Reading a minibinder interface through its edits

The target is a putative pre-16S rRNA nuclease from Planctomycetota.

Target sequence: MRYLGIDYGLRRLGLALCDAQETIVSPLCRLSLGRGGSKEVLARLREIIEDNQVEALVVGLPLNMDDSEGEQARRARRFARELSRASGKPVHLQDERLSSMAADDKLSRSGLSRKKRRQRRDMLAACDILEEFLRRDGRS

Starting binder: MSEERRRLVDAFIDALMHPVNQFRYLLEGGSSDVEYNDDPELSEEVFQEHLEKLRGTPYEQSLRDLYARAKRDPEVVRAMRRLVREYYRARR

Folding the sequences together gives this model.
């Protein structure tokens, strides 16, 4: 199944894709939230879903380390519901604790500039979210 | 079509989506709200994974040629996008 992975944030979204066989996870893009809020972002996501034949989505769920939900986790859940309604596609939530630490560690070793590391971090975090979802779902 | 042939065609179509996404800026011009991956090494790594799935088939060389051309030519990107769309429309 073709999944779109999303690292949800207040100002930006990181996006990643997998292939139909779920063997290749690729960074795709970063979306910036403008003054239009969620409406403009949802419209842009519908275009990406259609262009890439996305069948389902995976949104990161930023739980606190004690399993509690903060404001960010509640916003991610609301966004996932709105996205499912707007796209007509199933949207899954994926626990993303510790994933961003792994991405930062890899980027620090890469020799990339600070600007380039920030630019890629959101997309790589979305890759980690999607890879974790594909592994935990018992598929291979 | 056989399941093996279908799997191979699906792998080829999936591989075409990668350059369509990576070189989309040739179609739309600059955009401040969408930033596609601009790292040529990361793009090439993903592309090589797709090529490996097509190894030893006629699609391998076709993908190499299209990817090289898509880097510089928006008409190639546009044609690939159209091919992907038509493939999935015919499947519905």
């Amino acid at each position: 199944m073709r999944y779109l992975g999303i690292d949800y944030g207040l100002r930006r979204l990181g996006l990643a894709l997998c292939d139909a066989q779920e063997t290749i996870v690729s960074p795709l893009c970063r979306l910036s939230l403008g003054r239009g809020g969620s409406k403009e972002v949802l419209a842009r996501l519908r275009e990406i879903i259609e262009d890439n034949q996305v069948e389902a989505l995976v949104v990161g769920l930023p739980l606190n380390m004690d399993d509690s939900e903060g404001e960010q986790a509640r916003r991610a859940r609301r966004f996932a519901r709105e996205l499912s309604r707007a796209s007509g596609k199933p949207v899954h939530l994926q626990d993303e604790r510790l994933s961003s630490m792994a991405a930062d560690d890899k980027l620090s070793r890469s020799g990339l500039s600070r600007k380039k590391r920030r630019q890629r971090r959101d997309m790589l975090a979305a890759c980690d979210i999607l890879e974790e979802f594909l592994r935990r779902d018992g598929r291979s | 079509m056989s399941e093996e042939r279908r799997r191979l065609v699906d792998a080829f179509i999936d591989a075409l989506m990668h350059p369509v996404n990576q070189f989309r800026y040739l179609l739309e011009g600059g955009s401040s709200d969408v930033e596609y991956n601009d790292d040529p090494e990361l793009s090439e790594e993903v592309f090589q994974e797709h090529l490996e799935k097509l190894r030893g088939t006629p699609y391998e060389q076709s993908l190499r040629d299209l990817y090289a051309r898509a880097k510089r030519d928006p008409e190639v990107v546009r044609a690939m996008r159209r091919l992907v769309r038509e493939y999935y429309r015919a499947r519905r």

None of these binders has been made or tested, so every structure and binding effect described here is a prediction.

The first variant combines D10K, N21L, D38N and Y88H. In the starting binder, N21 lies against target L28 and hydrogen-bonds to N52, Y88 hydrogen-bonds to target R2 and touches Q53, and D10 and D38 make little contact. The modelled interaction gets weaker. L21 reaches target L17 and L28 but cannot bond to N52, and H88 retains only Q53. The added nonpolar contact may not repay the lost hydrogen bonds, so the starting design remains the incumbent, the best so far.

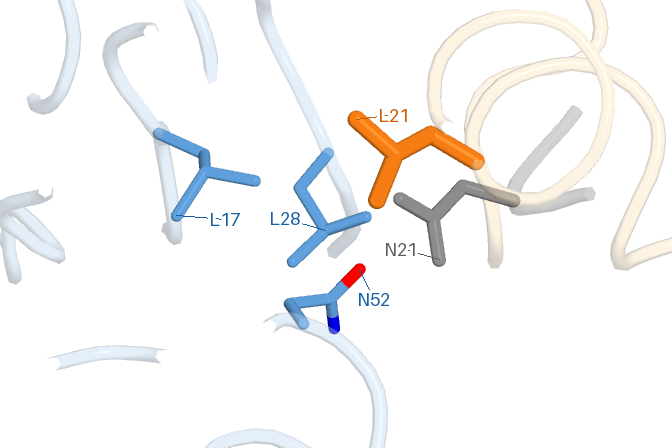
N21L beside target L17, L28 and N52, with the old side chain gray, the new one orange and target residues blue. These views use one predicted model apiece and draw its polar contacts as dashes; some don't hold up in repeat predictions, and the text doesn't count them.

Next is D33N alone. Binder D33, in a loop, pairs its backbone with target S32 and forms a salt bridge to R44, while sitting near the like charge of E40. The edit is predicted to be harmless, though no improvement, and is not kept. N33 preserves the backbone pairing, and removing the charge probably cancels an attraction and a repulsion together.

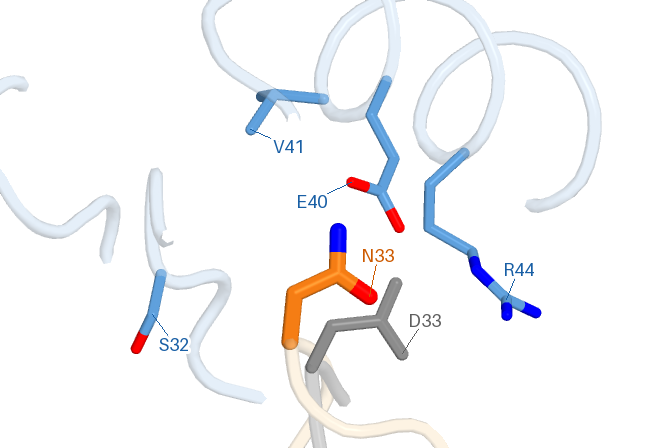
D33N with target S32, E40, V41 and R44.

D14R, N21K, E35D and E49I come together. Binder D14 and E35 form salt bridges with target R2 and R30 respectively, N21 bonds to target N52, and E49 rests on target I24. The modelled interaction gets much weaker. No reliable bound arrangement emerges, so new contacts cannot be read. Putting arginine opposite target R2 is one plausible cause.

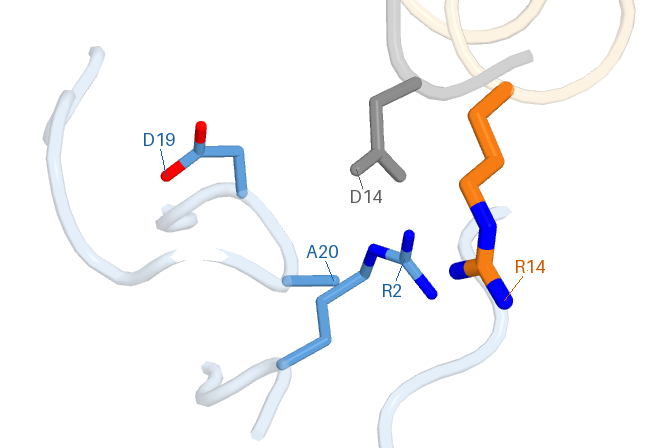
D14R with target R2, D19 and A20.

The next variant carries D39Q, E49F, Y88W and R92E. Binder D39 pairs with target R120, E49 touches target I24, Y88 meets target R2 and Q53, and R92 grazes that same Q53. Together the edits are predicted to be very harmful. The binder's placement becomes uncertain, and the contacts cannot say which edit is responsible.

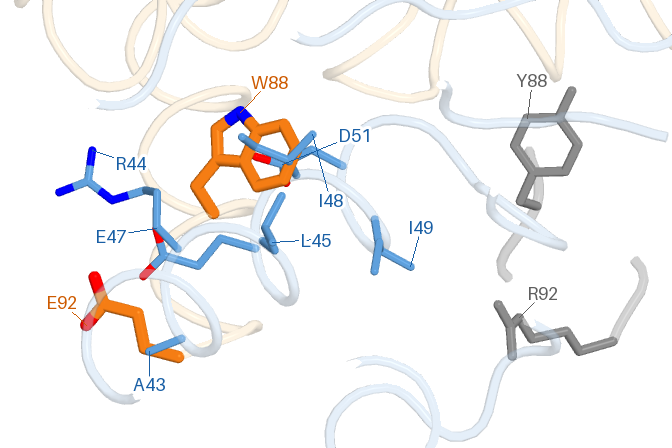
Y88W and R92E laid onto the earlier design's pose, with target R44, E47, I48 and D51 among the residues drawn.

Now take D10Q, R24L, S31Q and E49I. Binder R24 forms a salt bridge with target D51, S31 brushes target R44, E49 lies on target I24, and D10 has no steady partner. The modelled interaction weakens. Q10 now touches target A20, Q31 hydrogen-bonds to target R44 and I49 stays on I24, but L24 loses contact. The missing salt bridge may outweigh the gains.

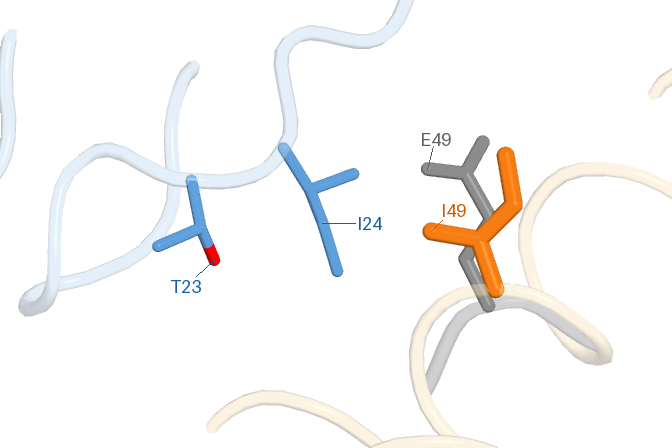
E49I with target T23 and I24.

E35R, K53H, R85Y and Y88E follow. Binder E35, K53 and R85 form salt bridges with target R30, D19 and D51 respectively, and Y88 bonds to target R2. The predicted effect is severe harm. With no dependable model of the complex, we can only suspect that changing so many charges at once is too disruptive.

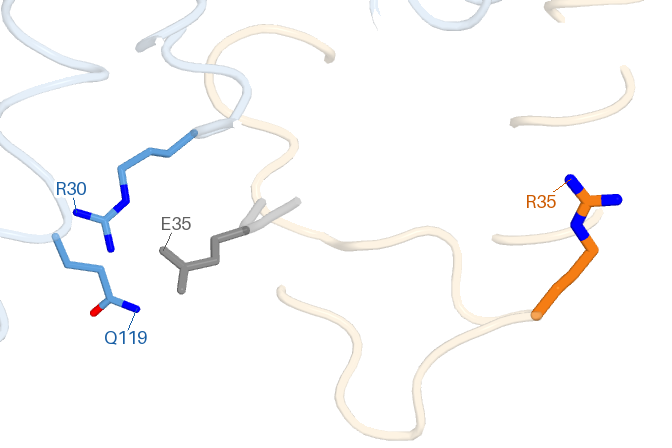
E35R laid onto the earlier design's pose, with target R30 and Q119.

H50Y changes a residue in the binder's second helix that leans on target I24. The modelled interaction gets stronger. Y50 keeps I24 and also reaches target D19, probably because its longer aromatic side chain covers more of this loop. This variant becomes the incumbent.

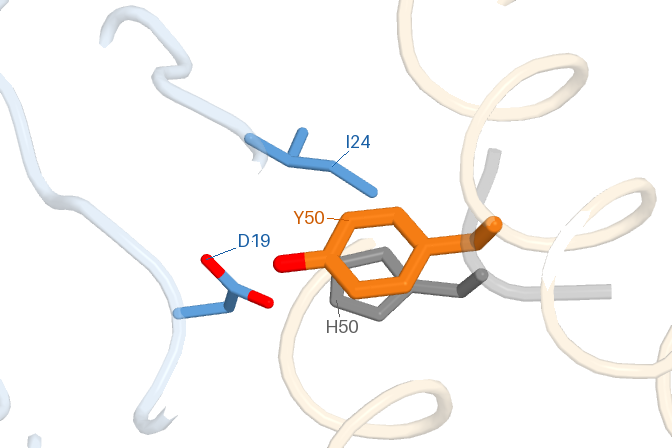
H50Y with target D19 and I24.

On that background come M17S, H18T, Q22Y and R92S. Binder M17 lies against target R2 and N52, H18 skims target S26, Q22 bonds to the backbone of target P27, and R92 bonds to target Q53. The set is predicted to be very harmful. None of the replacements holds a steady contact, and binder L42 leaves target L124. The smaller side chains probably fall short, while tyrosine fails to reproduce the glutamine's bond.

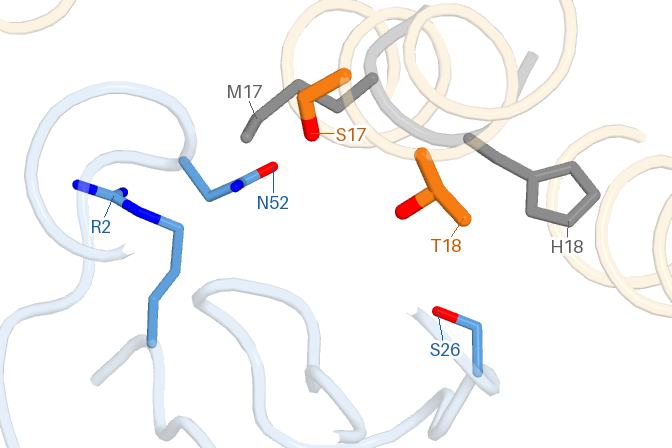
M17S and H18T with target R2, S26 and N52.

Consider D33M, E35Y, E49Y and Y50F. Binder D33 and E35 pair with the target strand at S32 and R30 and form salt bridges to R44 and R30, while binder E49 and Y50 cover target I24. The modelled interaction becomes far weaker. No trustworthy complex results, leaving the cause open, although every replacement makes this partly charged surface less polar.

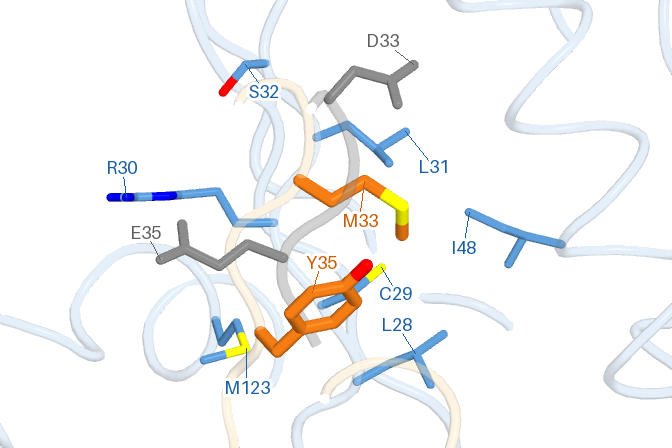
D33M and E35Y laid onto the earlier design's pose, with target L28 through S32, I48 and M123.

Another variant joins E35N, D39E, L42I and R92I. Binder E35 pairs with target R30, D39 touches target R120, L42 sits on target P27 and L124, and R92 bonds to target Q53. Predicted binding falls sharply. The binder shifts, the backbone pairing at position 35 disappears, E39 only grazes target K116, and I42 and I92 lose contact. Even conservative replacements, in combination, seem able to unseat it.

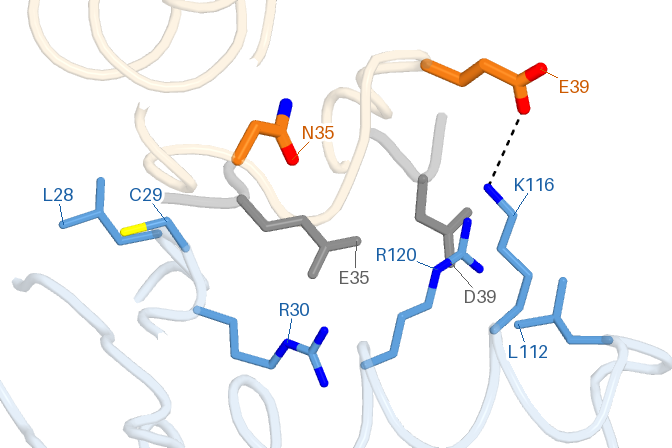
E35N and D39E with nearby target residues, including R30, K116 and R120.

H18Y, D33T, V34Y and E49L are tried next. Binder V34, on the strand, nestles against target C29, L31 and R44; D33 pairs with target S32 and R44, H18 skims target S26, and E49 touches target I24. The combination is predicted to be harmful. Y34 additionally reaches target I48, Y18 settles on S26, T33 keeps the backbone pairing and L49 stays on I24. However, binder Y36 leaves target L28 and binder Q22 loses target P27, so the added bulk may displace neighbouring contacts.

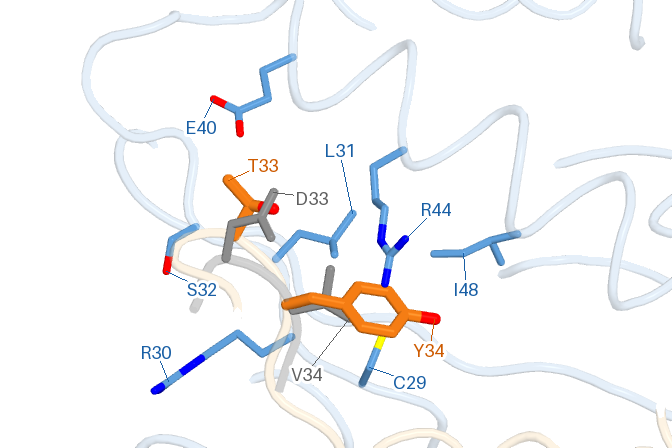
V34Y and D33T with target C29 through S32, E40, R44 and I48.

Then come A11L, E49Q, R81L and Y88W. Binder A11 has no steady contact, E49 rests on target I24, R81 forms a salt bridge with target D51, and Y88 bonds to target R2 and touches Q53. The modelled interaction strengthens. W88 spreads across target R2, N52 and Q53, Q49 keeps I24, L11 just reaches the target loop around Q21, and binder R7 gains a bond to Q21. L81 gives up its salt bridge. The broad tryptophan ring may help, but it is not isolated here and also appeared in an earlier, much poorer variant. All four edits join Y50 in the new incumbent.

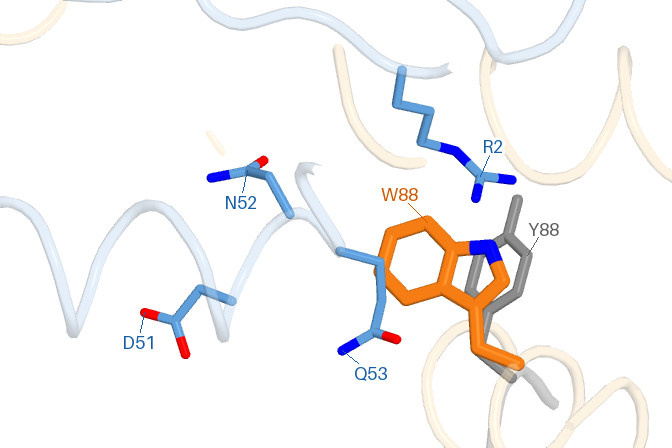
Y88W with target R2, D51, N52 and Q53.

E35R now appears alone, at the binder position that meets target R30 through both backbone bonding and a salt bridge. It is predicted to be harmless, and the incumbent stays. R35 keeps the backbone pairing despite nearby positive charges on target R30 and K115. That pairing appears to matter more than the charge, so this edit alone probably does not explain the earlier loss that included it.

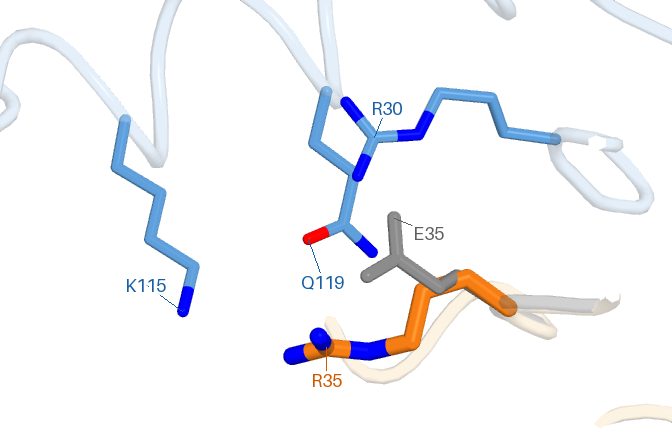
E35R with target R30, K115 and Q119.

The next edits are N37L, Y50K, R85H and W88N. Binder N37 pairs its backbone with target L28, Y50 covers target D19 and I24, R85 forms a salt bridge with target D51, and W88 spans target R2, N52 and Q53. The modelled interaction gets much weaker. L37 touches target P27, R120 and M123 but loses the backbone pairing, and K50 retains only I24. H85 and N88 make hydrogen bonds, which apparently cannot make up for the lost pairing, salt bridge and aromatic surfaces.

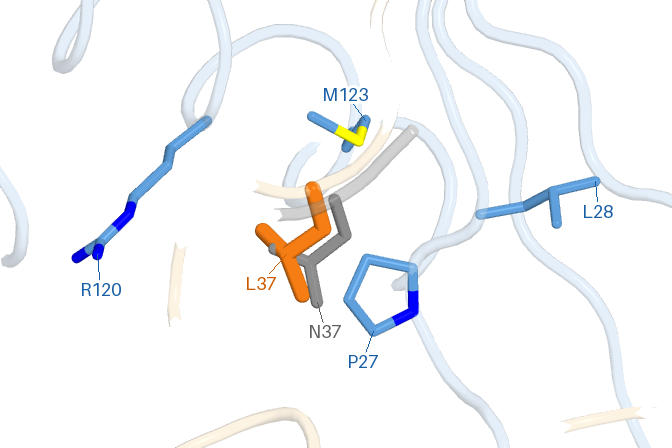
N37L with target P27, L28, R120 and M123.

Y50K by itself replaces the ring lying on target D19 and I24. This edit is predicted to be harmful. K50 hardly reaches either residue, and binder R7 loses its bond to target Q21. Although lysine could in principle pair with aspartate, this site seems to prefer a broad ring.

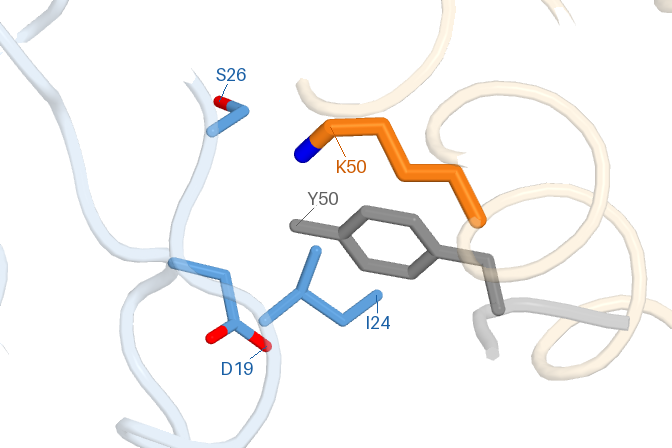
Y50K with target D19, I24 and S26.

E35M, D39S, E41D and L42F arrive together. Binder E35 and D39 form salt bridges with target R30 and R120, E41 grazes R120, and L42 sits among target P27, R120 and L124. The modelled interaction weakens. M35 keeps the backbone pairing, S39 touches R120 without a charge, D41 makes little contact, and F42 trades P27 for target K106. Binder D38 takes over the bridge to R120, so a poorer fit of phenylalanine is one possible explanation.

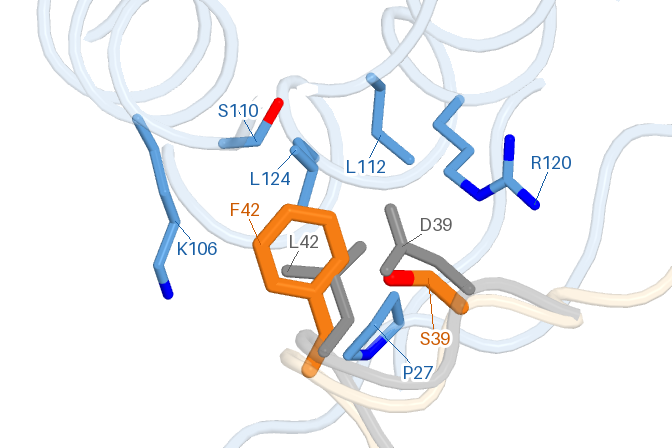
L42F and D39S with nearby target residues, including P27, K106, R120 and L124.

Now consider S31P, D38T, S43I and W88Y. Binder D38 pairs with target K116, W88 covers target R2, N52 and Q53, S31 brushes target R44, and S43 has no steady partner. The predicted effect is harmful. P31 leans on R44, T38 and I43 make no lasting contact, and Y88 bonds to R2 but leaves N52. Binder R24 and R85 also lose target D51, so the cost may be spread across several salt bridges.

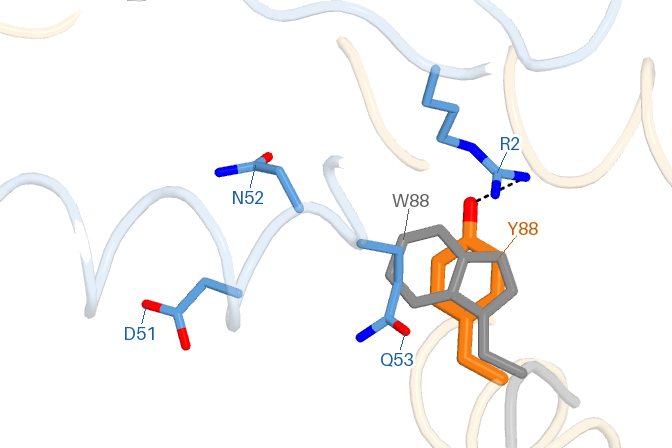
W88Y with target R2, D51, N52 and Q53.

D14V alters the binder aspartate that forms a salt bridge with target R2 and bonds to the backbone of A20, close to the like-charged D19. The modelled interaction gets weaker. V14 scarcely meets R2, and binder W88 loses target R2 and N52. The carboxylate's bonds seem worth the nearby repulsion, and may also hold R2 in place for the tryptophan.

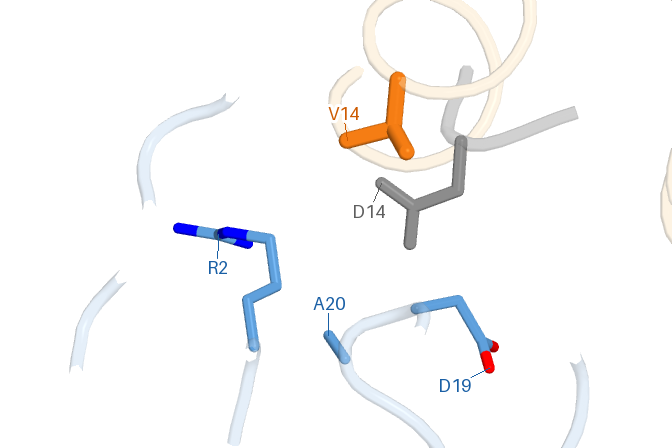
D14V with target R2, D19 and A20.

H18F replaces a binder histidine that has no steady contact in the incumbent. The edit is predicted to be harmless but brings no clear gain, and is not kept. F18 touches target S26, whose small polar side chain probably offers the ring little.

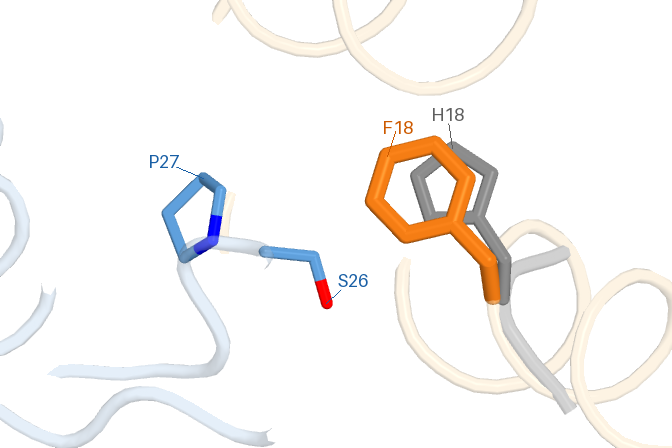
H18F with target S26 and P27.

The best design overall therefore carries A11L, E49Q, H50Y, R81L and Y88W, and is predicted to bind more strongly than the start.

Final binder: MSEERRRLVDLFIDALMHPVNQFRYLLEGGSSDVEYNDDPELSEEVFQQYLEKLRGTPYEQSLRDLYARAKRDPEVVRAMLRLVREYWRARR

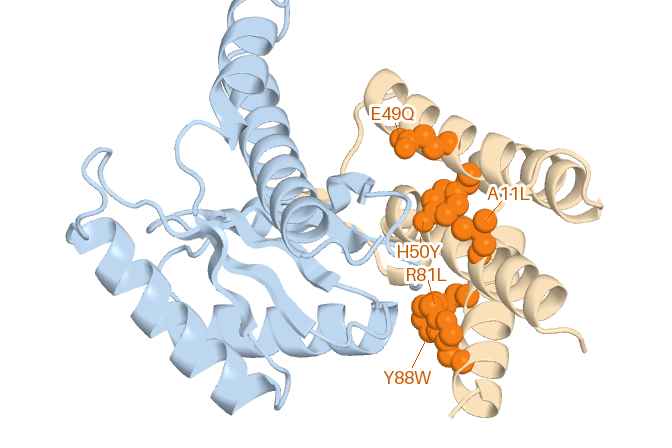
The final complex, with the target pale blue, the binder pale orange and the side chains that differ from the start as orange spheres.

For this target, the predictions favor a binder whose residues 33, 35 and 37 pair their backbones with target S32, R30 and L28, with V34 and Y36 lying against that strand. Charge at binder positions 33 and 35 is negotiable when changed singly. The clearest side-chain preferences are aspartate at 14, facing target R2 and A20, and tyrosine at 50, covering target D19 and I24.

With less certainty, because these edits came in groups, the predictions also favor tryptophan at binder position 88, leucine at 42, asparagine at 21, arginines at 24 and 85 facing target D51, and acidic residues at 38 and 39 facing target K116 and R120. They argue against valine at 14, lysine at 50, and combinations that disturb the strand pairing or strip away several polar contacts at once.